Client: One lysine on a helix of my target, a PepSY domain-containing protein from Hyphomicrobium, meets two light-chain loops of my antibody Fv.

The target: MLNALTSGVPDAQAQAPVQVASSDEEMPAEIIAVQIRKQGYECINPKSAKRDPKASEADLPVWILTCENATYRVRLVGDMADHVEKL

The starting Fv: VH: EVQLVQSGAEVKKPGESLKISCKGSGYDVTKYFIGWVRQMPGKGLEWMGMIYFNSGWTYYSEKFKVQVTISADKSISTAYLQWSSLKASDTAMYYCARLVVVDTYYFDYWGQGTLVTVSS VL: DIVMTQTPLSLSVTPGQPASISCRSSQSLEAKNGGTSLHWYLQKPGQSPQLLIYEGSKRFSGVPDRFSGSGSGTDFTLKISRVEAEDVGVYYCMQDLNLPFTFGQGTKVEIK

Modelled complex:
Amino acid sequence: MLNALTSGVPDAQAQAPVQVASSDEEMPAEIIAVQIRKQGYECINPKSAKRDPKASEADLPVWILTCENATYRVRLVGDMADHVEKL
Amino acid sequence: EVQLVQSGAEVKKPGESLKISCKGSGYDVTKYFIGWVRQMPGKGLEWMGMIYFNSGWTYYSEKFKVQVTISADKSISTAYLQWSSLKASDTAMYYCARLVVVDTYYFDYWGQGTLVTVSS
Amino acid sequence: DIVMTQTPLSLSVTPGQPASISCRSSQSLEAKNGGTSLHWYLQKPGQSPQLLIYEGSKRFSGVPDRFSGSGSGTDFTLKISRVEAEDVGVYYCMQDLNLPFTFGQGTKVEIK
């Protein structure tokens, strides 16, 4: 079970972009699930991660992660979750 | 039994192309990633990138992203690492490994390695 | 990139004696969920690497209990309580907190 942890440390600045095989834009939900679990969010059986074109910027993609238990809006900087919003 | 079987050793000249393979068996390959790891002669391990079998989605270490192409053919449970134009500095042992992705990322099973020798 | 630094780089051990290998990271490997993004591999002579310890301290299936992992934050240790001949090889730590995944330089363990 993943719980949110107290954070007193700024997010690391990763410059490596998350690479997508040029689809609009689905990536393995497992990748994003690991990242939000590291932030303390619970994701049971990740199902999909689709790019949110309305919220995404060119170099700052926003993903809609669908888990069995919840849906999240996740912004990645490189491979790290920069911002997580439970929907 | 989980196995990753890699293609055999290669001796090549600079400028030639090469595609080496990693075939998975004993598990559902579509549920896992395969990572590629380079070991230059007498040196340590370097992660090159990974591929998700189910979708073909790839992620490359910045160092390698213009040097190699990672691909997969899930119908034959096989991942590939390829170069369009080899250099002598590509001489190394190349491993594929199965990546566990749950709360962390780690490699639980490794292929036997493919030695690539590039010399004039 | 997170830099992983192992010490010592080489270690000669009398059979039956303990061995200790240090791995230090350039930033904390503790996730906010309390997980540890640090893993240990052994590459025996002429073989592929094999997983020994994952997530800081968990032994992978089939790994003898003479191997243990400990540490937190930026400082991690692999211990072999009694070194056996089959334990010879190069030991690597790896972090998965950030991409790219990075390995330590390796620690070569030999028998005296």

Consultant: That is Lys38. Every structure and binding effect here is computed; none is measured. Numbering is sequential along each chain. Binder residues carry VH or VL, and the rest are the target's. Each candidate is compared with the parent, the best design so far.

Client: VH Asp103 grazes Val34, Arg37 and Lys38. True or false: VH D103L makes the Fv a weaker binder.

Consultant: True, it is predicted to be weaker, so the parent stays. The candidate has no reliable pose, leaving no contacts to explain why.

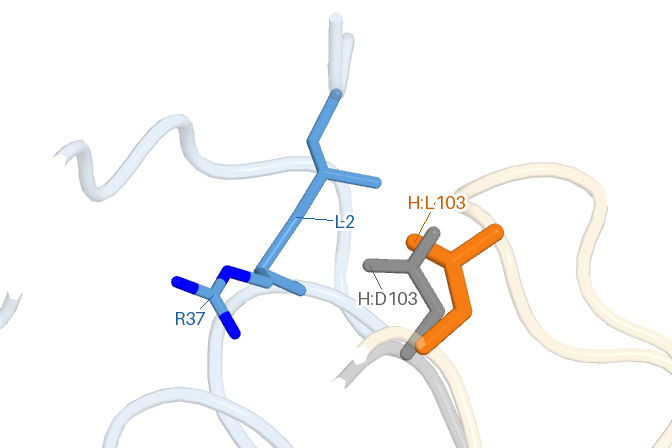
VH D103L near target Leu2 and Arg37, with the old side chain gray, the new one orange and target residues blue. Throughout, dashed lines are the polar contacts of just the one model drawn; the description keeps to bonds found in a majority of the models.

Client: VH Tyr59 has no consistent contact, while VL Asn33 lies against Arg37 and Lys38 and hydrogen-bonds to both backbones. Does VH Y59D with VL N33R weaken the interaction?

Consultant: Yes, the modelled interaction weakens, and neither swap is kept. The pose is uncertain. Arginine may suit two positively charged neighbours poorly, but either swap could be responsible.

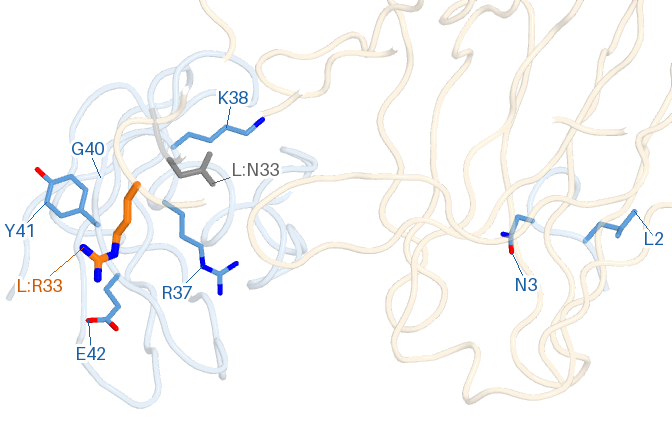
VL N33R with nearby target residues, including Arg37, Lys38 and Glu42.

Client: VL Ser37 only brushes Lys38. Would VL S37N make the binder better?

Consultant: Probably, yes, and this becomes the parent. The asparagine hydrogen-bonds to Lys38, presumably because its amide reaches farther than serine's hydroxyl. That seems to outweigh two lost contacts: VH Tyr105 with the Ile31 backbone, and VL Asn98 with Met80.

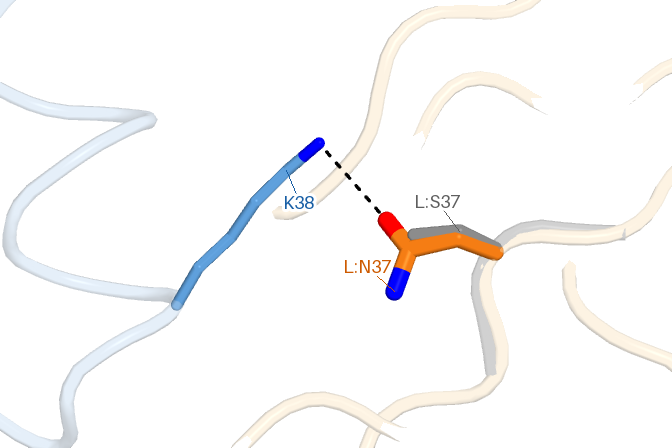
VL S37N beside target Lys38.

Client: VL Leu97 skims Lys38 and Asp79, and VL Asn98 skims Asp79 and Met80. What do VL L97Y and N98F together do to affinity?

Consultant: They leave predicted affinity about the same, so the parent stands. Both rings rest on Met80, but the pose moves and VL Asn33 loses its packing and backbone bond with Lys38. Gain and loss may cancel.

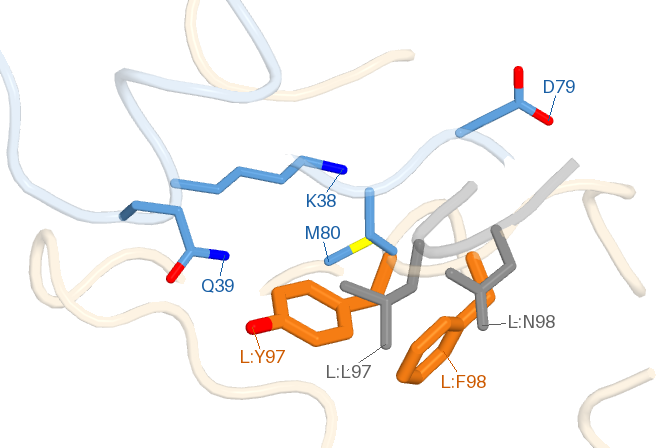
VL L97Y and N98F with target Lys38, Gln39, Asp79 and Met80.

Client: VL Asp96 holds Lys38 through a salt bridge and a backbone hydrogen bond. Say what VL D96G does to the interaction.

Consultant: It tightens the predicted interaction and is carried forward. The salt bridge goes, but the backbone bond survives. As the Fv resettles, the VL Leu97 backbone bonds to Gln35 and Lys38, and VL Asn98 bonds to Asp79, though VH Trp57 leaves Ile31. Glycine's flexibility may let the loop trade one charge pair for a better hydrogen-bond network.

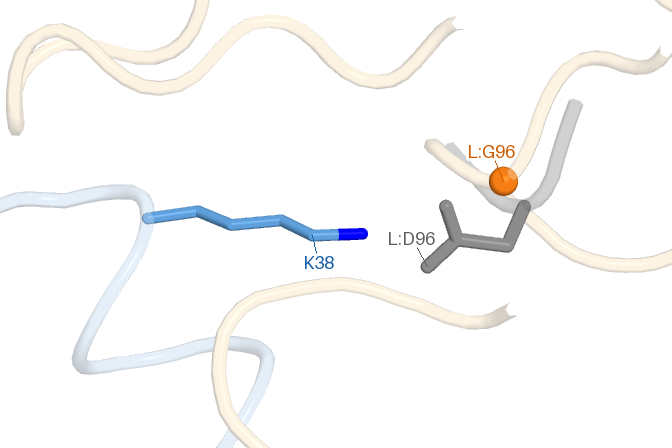
VL D96G beside target Lys38.

Client: VH Gly56 just reaches Gln19, and VL Asn37 hydrogen-bonds to Lys38. True or false: VH G56T with VL N37E makes a weaker binder.

Consultant: True, it is predicted to be far weaker, and both are dropped. The threonine finds no lasting contact, and the glutamate only grazes Lys38 despite their opposite charges. The pose changes, breaking the bonds from VL Leu97 to Gln35 and VL Asn98 to Asp79. That disruption may explain the loss, but neither swap can be singled out.

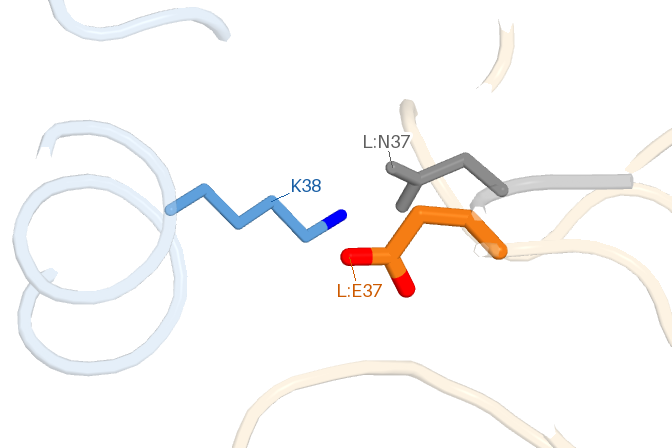
VL N37E beside target Lys38.

Client: VH Asp103 lightly touches Val34, Arg37 and Lys38, and VL Glu30 has no stable contact. Does VH D103L paired with VL E30L weaken the interaction?

Consultant: No, the computed interaction tightens, and both join the parent. VH Leu103 lies against Arg37, plausibly along its hydrocarbon stem, while VL Asn33 loses its packing there in the adjusted pose. VL Leu30 has no stable contact either. VH D103L alone fares worse in the starting design, so the difference may come from VL E30L or the swaps kept in between.

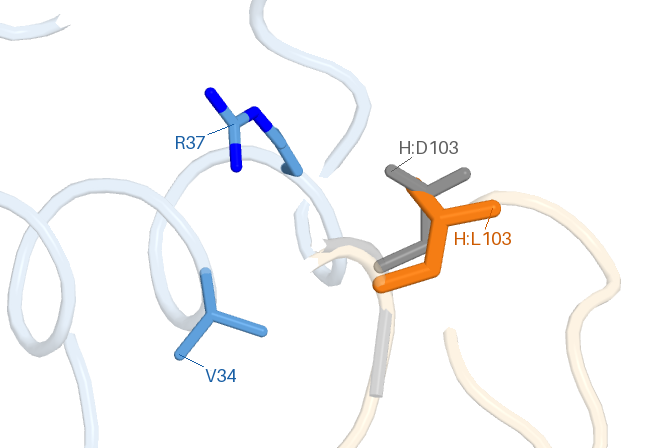
VH D103L with target Val34 and Arg37.

Client: VL Phe101 makes no regular contact with the target. Would VL F101L make the binder better?

Consultant: Probably, yes, so it is kept. The pose shifts, but leucine makes no regular contact either, and the contacts don't explain the gain.

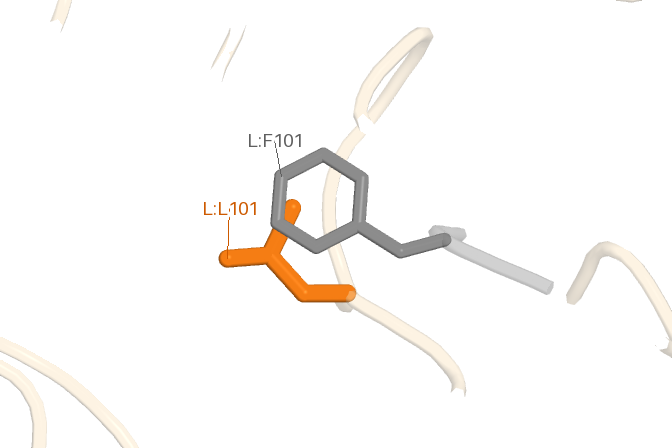
VL F101L, with no target residue close enough to be drawn.

Client: VH Val101 and VH Tyr105 both sit against Ile31 and Val34, and the tyrosine hydrogen-bonds to Gln35 and Asp79. What do VH V101F and Y105V do to affinity?

Consultant: They sharply reduce predicted affinity, so the parent stays. The phenylalanine keeps both hydrophobic contacts, but VH Val105 reaches only Val34, and VL Asn98 loses a bond to Gln35. The Fv moves, and new packing elsewhere doesn't compensate. Lost hydrogen bonds are a plausible cause, though both swaps may contribute.

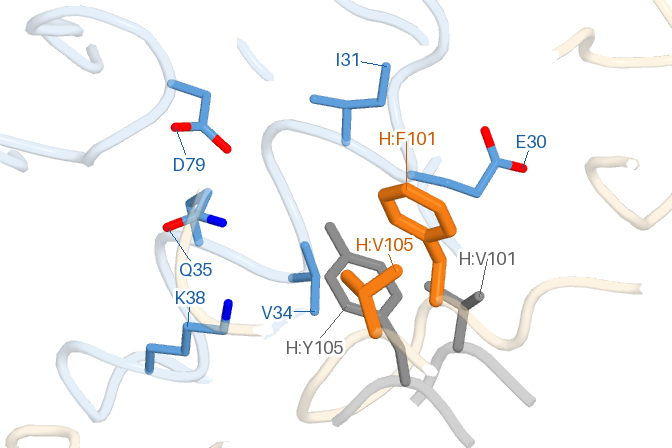
VH V101F and Y105V with target residues including Ile31, Val34, Gln35 and Asp79.

Client: VL Lys32 bonds backbone to backbone with Lys38, and both rests on and hydrogen-bonds to Gln39. Say what VL K32L does to the interaction.

Consultant: Nothing notable; the modelled interaction holds, and the parent is unchanged. Leucine gives up the Gln39 bond but keeps the packing and backbone bond, which apparently don't require lysine. Elsewhere, VH Trp57 meets Ile31 and VH Asp73 meets Pro17.

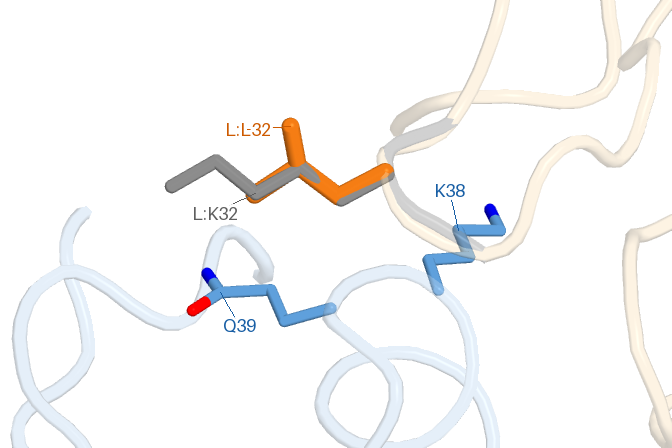
VL K32L with target Lys38 and Gln39.

Client: VH Val101 nestles against Ile31 and Val34. True or false: VH V101Y makes a weaker binder.

Consultant: True, binding is expected to weaken, so valine stays. Tyrosine leans on Glu30 instead, and the pose moves. VH Leu103 gains a backbone bond to Lys38 while VL Leu97 loses one. Since phenylalanine keeps the original contacts in its paired candidate, size alone seems an incomplete explanation; the hydroxyl may suit this greasy patch poorly.

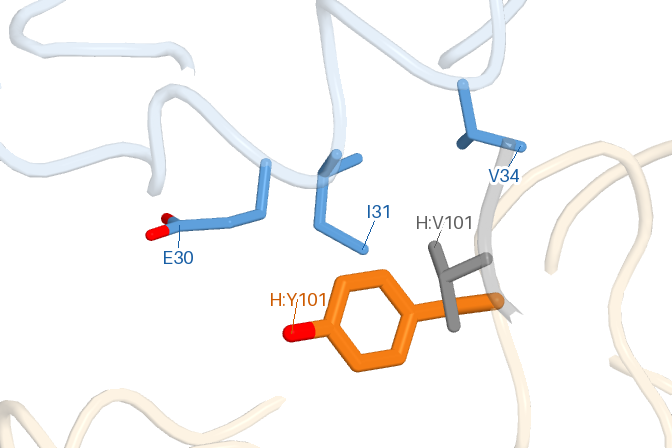
VH V101Y with target Glu30, Ile31 and Val34.

Client: VH Tyr105 covers Ile31 and Val34 while bonding to Gln35 and Asp79. Does VH Y105R weaken the interaction?

Consultant: Yes, the predicted interaction weakens greatly, and the swap is dropped. No dependable pose emerges. A flexible, charged side chain is presumably a poor substitute for a flat ring on hydrophobic residues, even with Asp79 nearby.

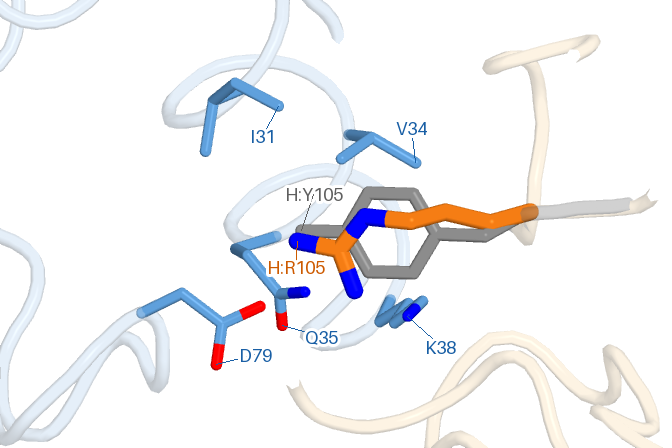
VH Y105R with target Ile31, Val34, Gln35, Lys38 and Asp79.

Client: VH Trp57 lies over Met27 and Pro28. Would VH W57H make the binder better?

Consultant: Probably not; it looks unchanged, so tryptophan stays. Histidine keeps only Pro28, and VL Lys32 loses its Gln39 bond. New packing of VH Tyr59 on Ile31 and VH Val101 on Glu30 may offset the smaller ring.

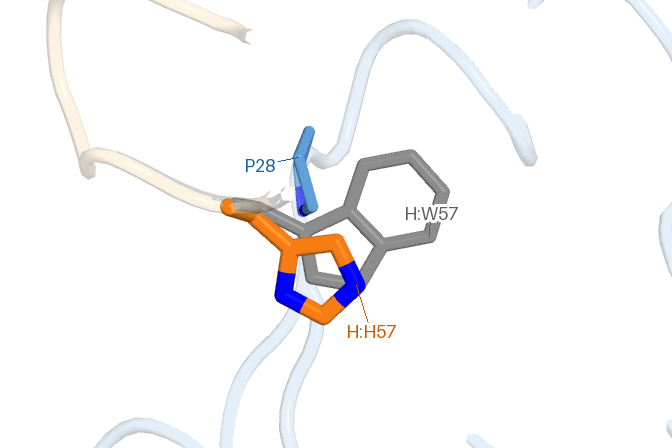
VH W57H beside target Pro28.

Client: Back to VH Tyr105, which contacts Ile31, Val34, Gln35 and Asp79. What does VH Y105L do to affinity?

Consultant: It reduces computed affinity and is not kept. Leucine holds only Val34. In the altered pose, VL Lys32 loses its Gln39 bond and VL Asn98 its Gln35 bond, despite added packing elsewhere on Ile31 and Lys38. Hydrophobicity alone seems insufficient without tyrosine's reach and hydroxyl.

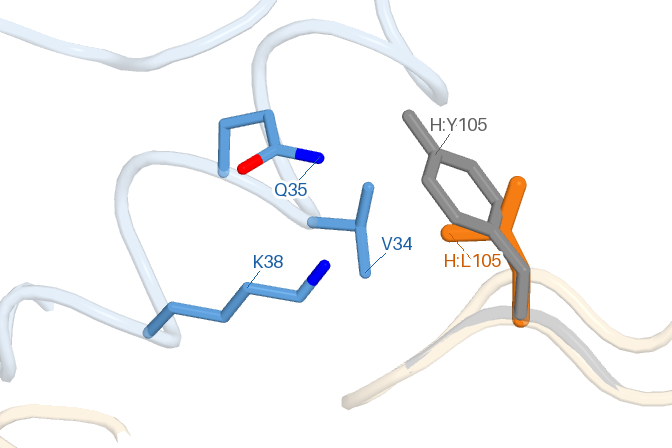
VH Y105L with target Val34, Gln35 and Lys38.

Client: VH Tyr105 has those same contacts, and the VL Leu97 backbone bonds to Gln35 and Lys38. Say what VH Y105L with VL L97I does to the interaction.

Consultant: The pair loosens the predicted interaction severely, so the parent stands. VH Leu105 again holds only Val34, VL Ile97 bonds only to Lys38, and VL Asn98 loses its bonds to Gln35 and Asp79 as the pose moves. The drop exceeds that for VH Y105L alone, perhaps because isoleucine's branch beside the backbone disturbs the loop.

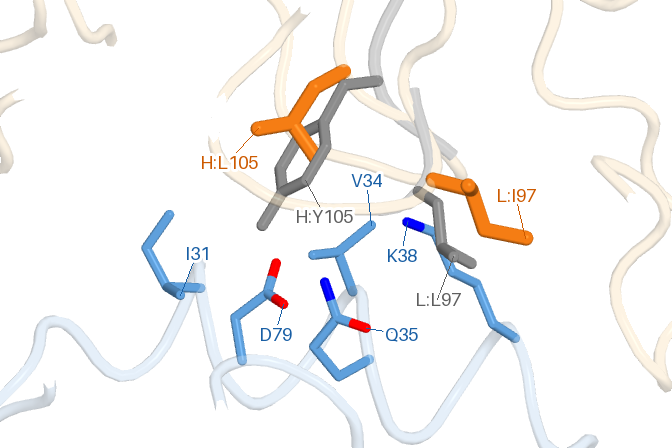
VH Y105L and VL L97I with target Ile31, Val34, Gln35, Lys38 and Asp79.

Client: Which design is best overall?

Consultant: The one with VH D103L and VL E30L, S37N, D96G and F101L. It is predicted to bind far better than the start, with a confidently modelled interface.

Its sequence: VH: EVQLVQSGAEVKKPGESLKISCKGSGYDVTKYFIGWVRQMPGKGLEWMGMIYFNSGWTYYSEKFKVQVTISADKSISTAYLQWSSLKASDTAMYYCARLVVVLTYYFDYWGQGTLVTVSS VL: DIVMTQTPLSLSVTPGQPASISCRSSQSLLAKNGGTNLHWYLQKPGQSPQLLIYEGSKRFSGVPDRFSGSGSGTDFTLKISRVEAEDVGVYYCMQGLNLPLTFGQGTKVEIK

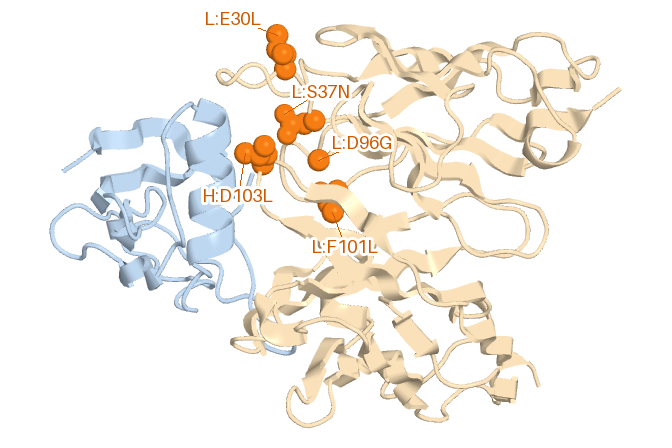
The whole final complex, target pale blue and binder pale orange, with side chains that differ from the start as orange spheres.

Client: What does this target want from a binder?

Consultant: The predictions favor hydrophobic cover from VH and a hydrogen-bond network from VL. Rings at VH 33, 52 and 57 surround Pro28, with histidine tolerated at 57. Compact VH Val101 fits Ile31 and Val34, and VH Tyr105 covers both while bonding to Gln35 and Asp79. VH Leu103 suits Arg37, at least alongside the other retained swaps.

Around Lys38, they favor asparagines at VL 33 and 37, glycine at VL 96, and backbone bonds from VL 32 and 97, while VL Leu99 holds Asp79. Leucine is also preferred at VL 101, without steady target contact. They argue against arginine or aliphatic residues at VH 105, tyrosine at VH 101, and combinations that break the VL bonds to Gln35 and Asp79. Nor do they support adding an acid simply because Lys38 is positive.